Researcher: The target is a bacterial pyridoxamine 5'-phosphate oxidase family protein: MAAARNDPKLGLGNGRKHRDGDRHRKELVAVAMHDCVLITIDENGMPRARPVGIGEPTEDWSLWIATKRGSRKTRQIMANPKAALHFGFDDIANGHKNSFYASLTGVASVHTDGPNIAAHGPEEKYRSAWDDYPNDLALIRFRPQRMEVMGKGVKPSDSLWQPQGVVLPRKG

The starting design is a 77-residue minibinder: MSDKKELQNVLFYQVINIALGAGPDDLKKNYVKEYDAELRGKTYHVIETLDAETSTITLKIINEKGKSIETSFRIEK

Computed backbone of the complex, before any changes:
Amino acid sequence: MAAARNDPKLGLGNGRKHRDGDRHRKELVAVAMHDCVLITIDENGMPRARPVGIGEPTEDWSLWIATKRGSRKTRQIMANPKAALHFGFDDIANGHKNSFYASLTGVASVHTDGPNIAAHGPEEKYRSAWDDYPNDLALIRFRPQRMEVMGKGVKPSDSLWQPQGVVLPRKG
Amino acid sequence: MSDKKELQNVLFYQVINIALGAGPDDLKKNYVKEYDAELRGKTYHVIETLDAETSTITLKIINEKGKSIETSFRIEK
């Protein structure tokens, strides 16, 4: 376990339905965001990927990732802030009825200061992943600028293979 | 968690869900949709407004205390 994760069970299980049209899909998106892939650019310009856990989004659209100080991903971000996060749900058991993915592109930054660690660091139950917490902790702040989404059973584009692009607000 | 942080979480999830459901036919005509949404046992009122000329959705989310957050995002063609 390299990064903090929210327990998916905390976001599910309400029993009351309203006229939202697709409450089930909203809950699946929330769960899928806890198990995603961070993509960075290495020193040779090559994309690198690894699984990460993300915290809850903050008011400025940031997604925070806890990792080891001095890790390869943090060095890559410090050298090239372009990054992506990819997550999804592969609903094989139901013929992909609820399958979807989201790919977020944007910029990332690395933070090791006390205030950001206090505000965005991993929950205590995950801190055993760090041998010398918080001294060996680094936080990655990912700021999405654009996303592409695609899903079967979701209102499609003109093609099942053409994802829907969304431009996010730059300032919050 | 502050009301603003809570509302931002719901807003973020709802933007993704709207984008997953936004097909070309949905973007052809202005609309205002109001509905309730639930997340993690709490109920939120949502006002979703499309400006079809710019493909821009304005999303306002209101919690049970009456606090709200609003954003706009553009659906690409």
């Amino acid at each position: 376990m390299a990064a903090a994760r929210n327990d998916p069970k905390l976001g599910l299980g309400n029993g009351r339905k309203h006229r939202d049209g697709d409450r089930h899909r909203k809950e699946l998106v929330a769960v899928a965001m806890h198990d995603c892939v961070l993509i960075t650019i290495d020193e040779n310009g090559m994309p690198r990927a690894r699984p990460v856990g993300i915290g809850e989004p903050t008011e400025d659209w940031s997604l925070w990732i806890a990792t080891k100080r001095g890790s390869r991903k943090t060095r890559q971000i410090m050298a090239n802030p372009k990054a992506a996060l990819h997550f999804g749900f592969d609903d094989i058991a139901n013929g992909h009825k609820n399958s979807f993915y989201a790919s977020l592109t944007g910029v990332a930054s690395v933070h090791t200061d006390g205030p950001n660690i206090a505000a965005h660091g991993p929950e205590e139950k995950y801190r055993s992943a760090w041998d010398d917490y918080p001294n060996d902790l680094a936080l990655i702040r990912f700021r999405p600028q654009r996303m592409e989404v695609m899903g079967k059973g979701v209102k499609p584009s003109d093609s099942l293979w053409q994802p829907q692009g969304v431009v996010l607000p730059r300032k919050g | 968690m502050s009301d603003k942080k809570e509302l931002q979480n719901v807003l973020f999830y709802q933007v993704i869900n709207i984008a997953l459901g936004a097909g070309p036919d949905d973007l052809k005509k202005n609309y205002v949709k109001e509905y309730d949404a639930e997340l993690r046992g709490k109920t939120y009122h949502v006002i979703e407004t499309l400006d079809a000329e710019t493909s821009t959705i304005t999303l306002k989310i209101i919690n049970e205390k009456g606090k709200s957050i609003e954003t706009s995002f553009r659906i690409e063609k």

Where do they meet?

Modeller: The binder's first helix lays Phe12, Ile16 and Leu20 along a largely hydrophobic target surface that includes Val29, Met33, Trp61 and Val149. Its fourth strand pairs with the target strand around Val167. Every structure and outcome here is computed, with nothing measured in a lab.

Researcher: Each step starts from the working design, the best so far. Would swapping it for the A22S variant improve our hit?

Modeller: No, the prediction is a lateral change. In this binder loop, alanine only grazes the target's Lys155 and Gln164, and serine only grazes Gly153 and Gln164. The hydroxyl finds no steady partner, and alanine stays.

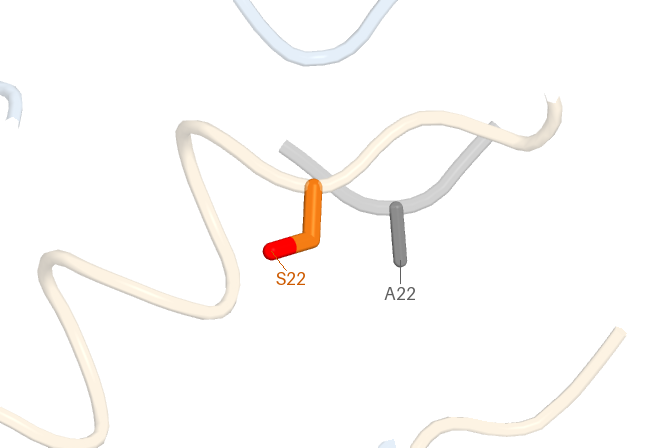
A22S is shown with the old side chain gray and the new one orange; target residues, blue in other close-ups, are too distant to draw. In every panel, a dashed line is a polar contact in that particular model; some don't hold up in repeat predictions, and the text doesn't count them.

Researcher: Which direction does affinity move with F12D and Y13M?

Modeller: Sharply downward, as predicted by the model, so neither is kept. On the binder's helix, Phe12 nestles among the target's Met33, Pro57, Trp61 and Leu63, while Tyr13 meets target Ala30 and Met33. The variant cannot be placed reliably. Burying a carboxylate in that greasy pocket is a likely cost, though losing the tyrosine may contribute.

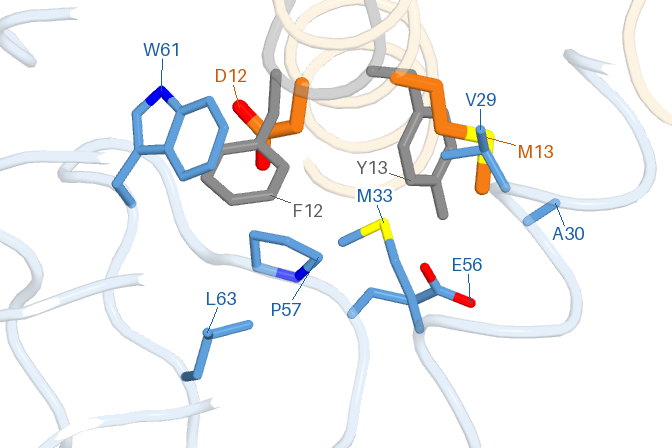
F12D and Y13M with target Val29, Ala30, Met33, Pro57, Trp61 and Leu63.

Researcher: Is binding lost with L20P and E38T?

Modeller: Yes, predicted binding declines, and both are dropped. The binder's Leu20 touches target Arg25, Phe100, Val149 and Val154, and its first-strand Glu38 touches target Arg23. The variant's placement is uncertain. Proline plausibly distorts the helix and removes hydrophobic contact, but its effect isn't separated from the threonine's.

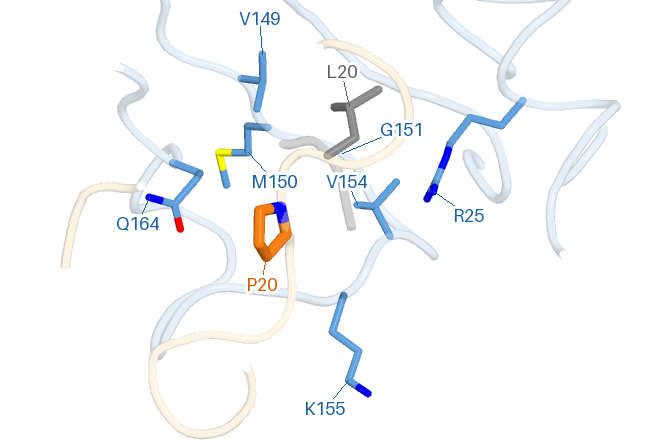
L20P, overlaid on the earlier pose, with target Arg25, Val149 and Val154.

Researcher: Do I75R and E76W strengthen or weaken the complex?

Modeller: They weaken the modelled complex greatly and are discarded. At the end of the binder's fourth strand, Ile75 rests against target Gln164. Its neighbour Glu76 forms a salt bridge with target Arg146 and backbone hydrogen bonds involving Gln164 and Gly165. No trustworthy arrangement emerges for the variant, but tryptophan cannot keep that charge pair, and an added arginine may be repelled.

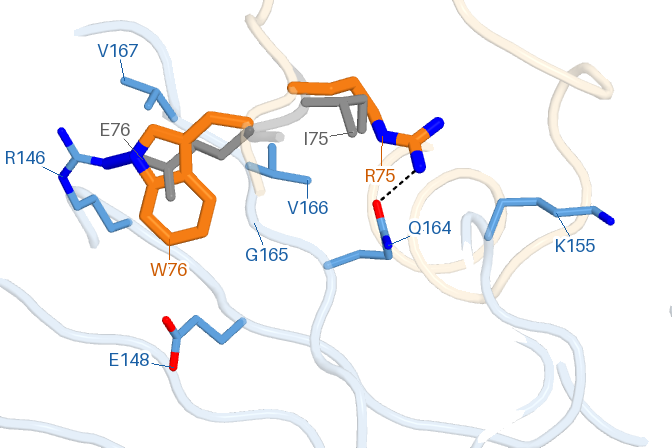
I75R and E76W with target Arg146 and Gln164 through Val167.

Researcher: Would the D36W variant be an improvement on the working design?

Modeller: No, it is predicted to do about as well. On the binder's first strand, Asp36 just brushes target Arg19. Tryptophan reaches the target's Pro8, Lys9 and Lys17, and the binder shifts. The extra contact brings no evident benefit, so aspartate stays.

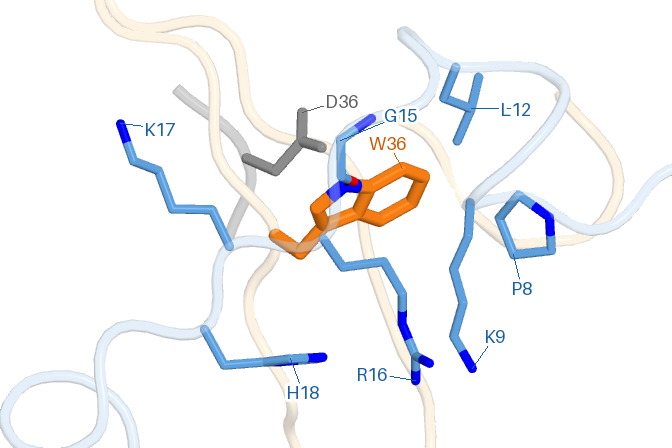
D36W with target Pro8, Lys9, Leu12 and Lys17.

Researcher: Which way does affinity go with F12Y and L20E?

Modeller: Computed affinity goes down, so neither is adopted. The binder's Tyr12 keeps the pocket contacts, adds target Leu104 and Met147, and hydrogen-bonds to the backbone of Trp61. Binder Glu20 gains a salt bridge with target Arg25 and a hydrogen bond to the Lys152 backbone, but leaves Phe100 and Val154. Stripping water from either polar group may cost more than the new bonds repay.

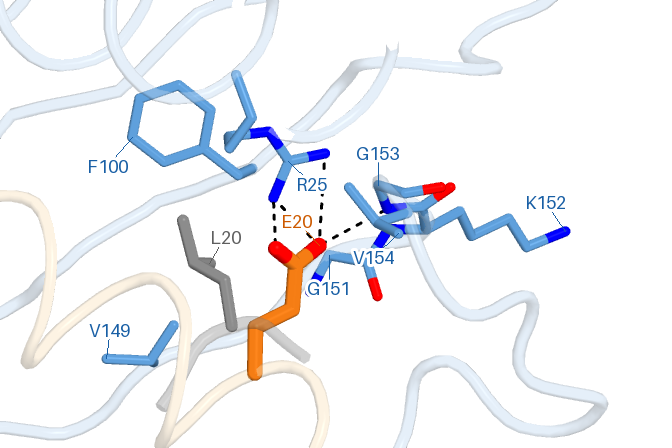
L20E with target Arg25, Phe100, Val149, Lys152 and Val154.

Researcher: Do we lose binding with L20I and G21W?

Modeller: No, it is preserved in the prediction. At the end of the binder's helix, Ile20 still meets target Phe100 and Val149, suggesting that another hydrophobic side chain can serve. Binder Trp21 leans on target Arg25 and Lys152, where glycine made little contact. The pose shifts, and the binder's Glu76 loses some contacts, perhaps offsetting that gain. The working design stands.

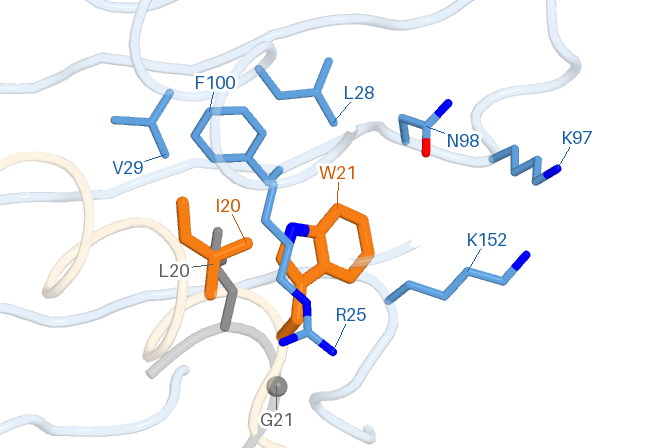
L20I and G21W with target Arg25, Phe100 and Lys152.

Researcher: Does E38D strengthen or weaken the complex?

Modeller: It is expected to do neither. The shorter acid on the binder's first strand keeps its charge and its contact with target Arg23, although the pose moves. Glutamate stays.

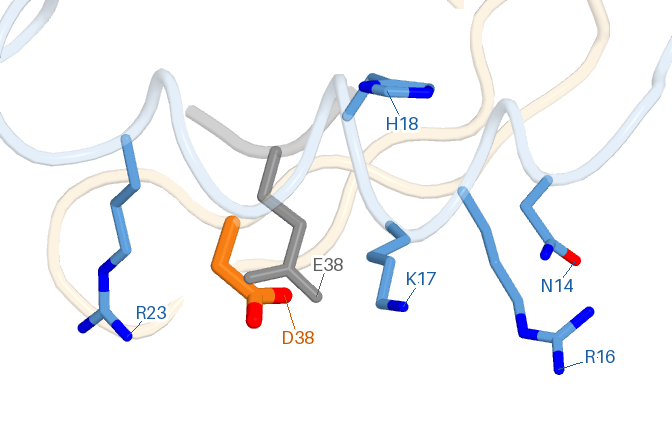
E38D with target Arg16, Lys17, His18 and Arg23.

Researcher: Would switching to the variant with K5Q and N17D improve our hit?

Modeller: Yes, a predicted improvement, and both mutations enter the working design. On the binder's helix, Lys5 scarcely reaches the target, whereas Gln5 meets target Glu56 and hydrogen-bonds to the Pro57 backbone. Binder Asp17 turns asparagine's simple contact with target Lys26 into a salt bridge and also touches Arg25. As the pose shifts, binder Leu20 gains a backbone hydrogen bond with target Val154. An acid should suit that basic patch, but the credit belongs to the pair.

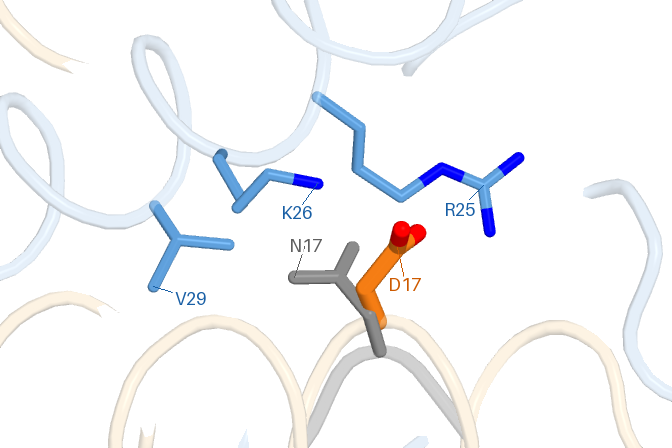
N17D with target Arg25, Lys26 and Val29.

Researcher: In which direction does L11A move affinity?

Modeller: Upward in the prediction, so it is carried forward. Leu11 on the binder's helix touches target Trp61, while alanine has no lasting contact. The binder resettles, its Tyr13 hydrogen-bonding to target Glu56 and its Thr71 to target Trp61, though its Lys4 loses a salt bridge with target Glu59. Removing bulk may let the helix seat better.

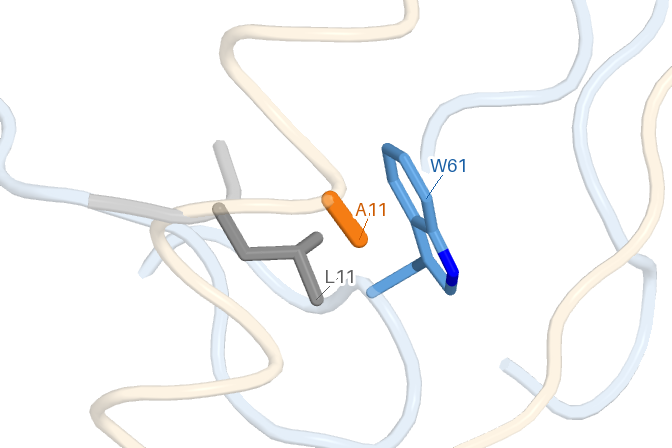
L11A with target Trp61.

Researcher: Is binding lost with V10L and G23S?

Modeller: No, predicted binding is gained, and both are kept. The longer Leu10 on the binder's helix reaches target Lys26, where valine has no steady partner. Binder position 23, in a loop, makes no consistent contact either way. Elsewhere, the binder's Ala22 and Ile75 gain contact with target Gln164 and Val166. Leucine's reach and helix preference could help, as could a less flexible loop.

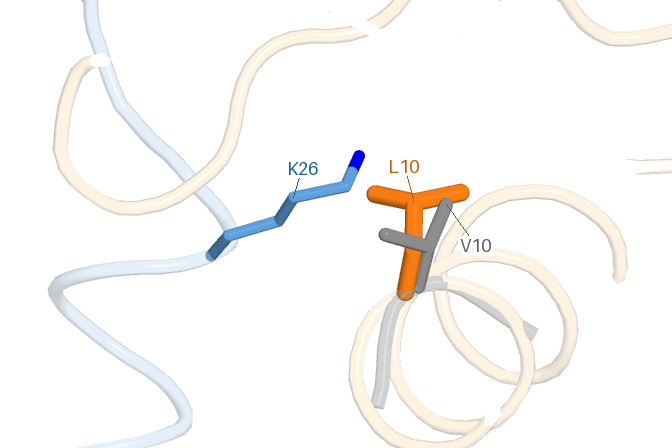
V10L with target Lys26.

Researcher: Do Y13V and L20Q make the complex stronger or weaker?

Modeller: Weaker, as modelled, so both are rejected. Binder Val13 still touches target Lys26 and Val29, but loses Ala30 and the tyrosine's hydrogen bond to Glu56. Binder Gln20 keeps the backbone bond to target Val154 while trading Arg25 and Val149 for Phe100. Either the missing ring or a polar group on a hydrophobic patch could be responsible.

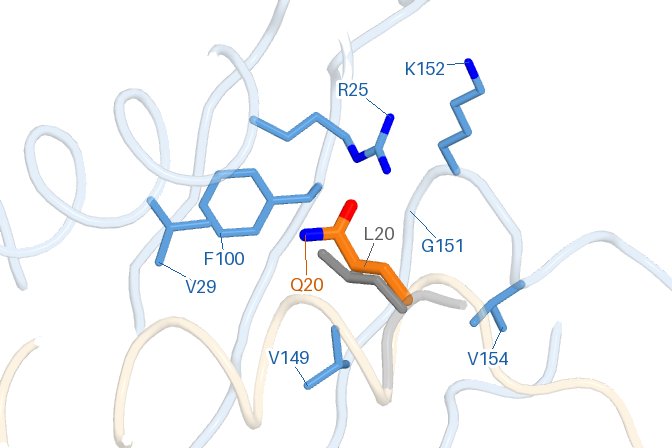
L20Q with target Arg25, Phe100, Val149 and Val154.

Researcher: Would taking E38D and R40H together give us a better hit?

Modeller: No, the computed result is a sideways move, and neither is taken. The binder's Glu38 now only skims target Lys26, whereas aspartate forms a salt bridge with target Arg23. In the adjoining binder loop, His40 replaces arginine's salt bridge to target Glu56 with a hydrogen bond. The gain and loss may cancel.

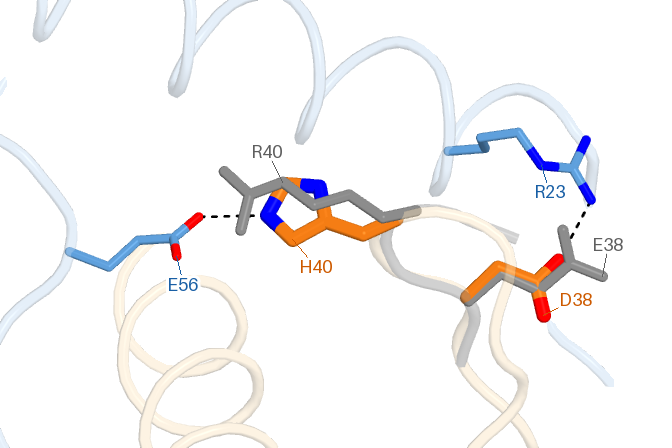
E38D and R40H, with the old binder overlaid on the new pose, beside target Arg23 and Glu56.

Researcher: Where does affinity move with A22I and E53K?

Modeller: Nowhere; predicted affinity stays put, as does the working design. Both lie in binder loops. Ile22 touches target Gln164 just as alanine does, and binder position 53 has no steady partner with either charge. Contacts with target Val149 and Val166 are lost elsewhere, without evident cost.

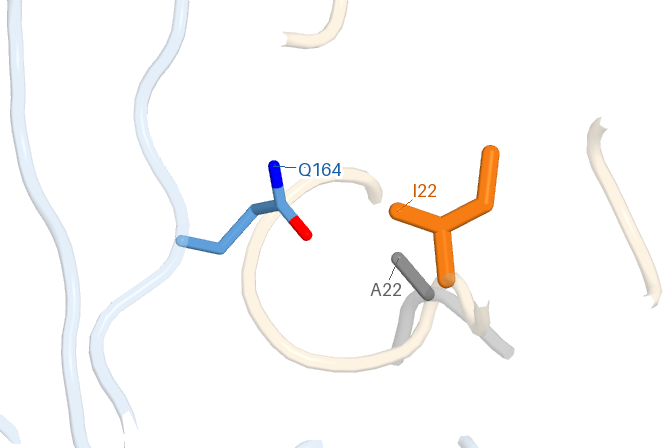
A22I, with the old binder overlaid on the new pose, beside target Gln164.

Researcher: Does R74E cost us binding?

Modeller: No, modelled binding holds, and arginine stays. Either residue on the binder's fourth strand lies against target Val167 and hydrogen-bonds to it backbone to backbone. That probably explains why reversing the charge is tolerated.

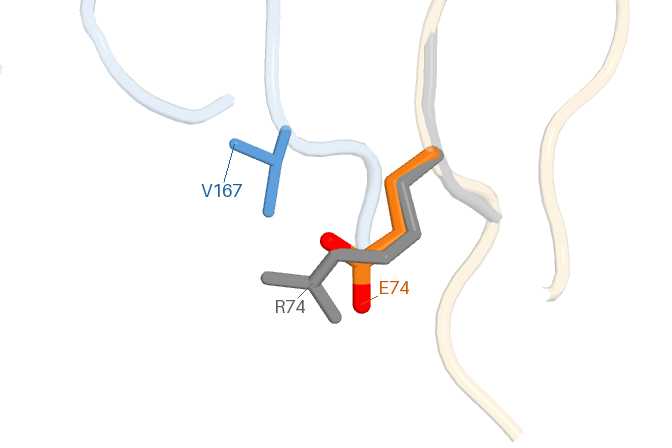
R74E, with the old binder overlaid on the new pose, beside target Val167.

Researcher: Do Q5K and V15I strengthen or weaken the complex?

Modeller: They are predicted to weaken it, so neither is kept. On the binder's helix, Lys5 retains glutamine's hydrogen bond to the target's Pro57 backbone, and Ile15 meets target Trp61 as valine does. The contacts don't explain the decline.

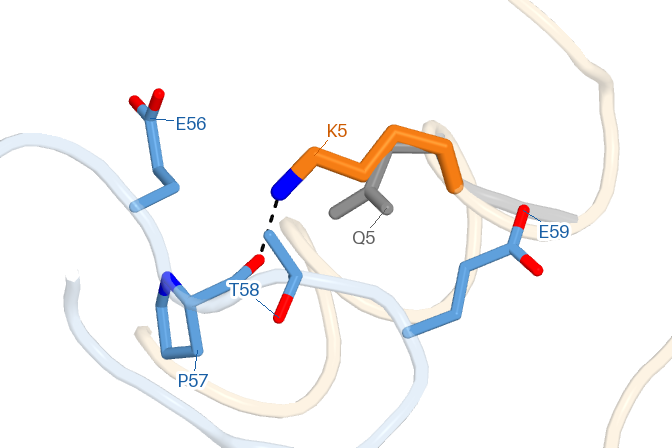
Q5K, with the old binder overlaid on the new pose, beside target Glu56 through Glu59.

Researcher: Which design is best overall?

Modeller: The one carrying K5Q, V10L, L11A, N17D and G23S, which ranks far above the start and has a confidently predicted interface: MSDKQELQNLAFYQVIDIALGASPDDLKKNYVKEYDAELRGKTYHVIETLDAETSTITLKIINEKGKSIETSFRIEK

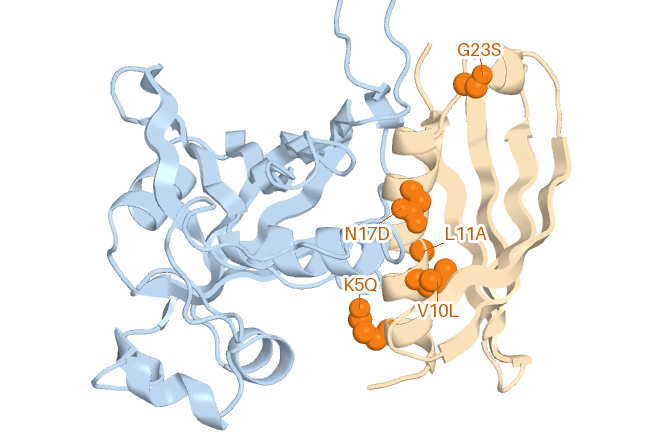
The whole final complex has the target pale blue, the binder pale orange and side chains that differ from the start as orange spheres.

Researcher: What does this target want from a binder?

Modeller: The predictions favor a helix with a hydrophobic face: binder Phe12 between target Met33 and Trp61, Ile16 against target Val29 and Met147, and leucine or isoleucine at 20 beside target Val149. Around it, they favor the binder's Tyr13 bonding to target Glu56, Asp17 and Leu10 near target Lys26, Gln5 by target Pro57, and a small residue at 11. They also favor strand pairing through the backbone of binder position 74, with Glu76 facing target Arg146.

They disfavor variants with polar groups at binder positions 12 and 20, proline in the helix, or replacement of Ile75 and Glu76, and extra bulk at 22 or 36 earns nothing. Of the retained mutations, only L11A is tested alone, so most of these preferences are inferences from pairs.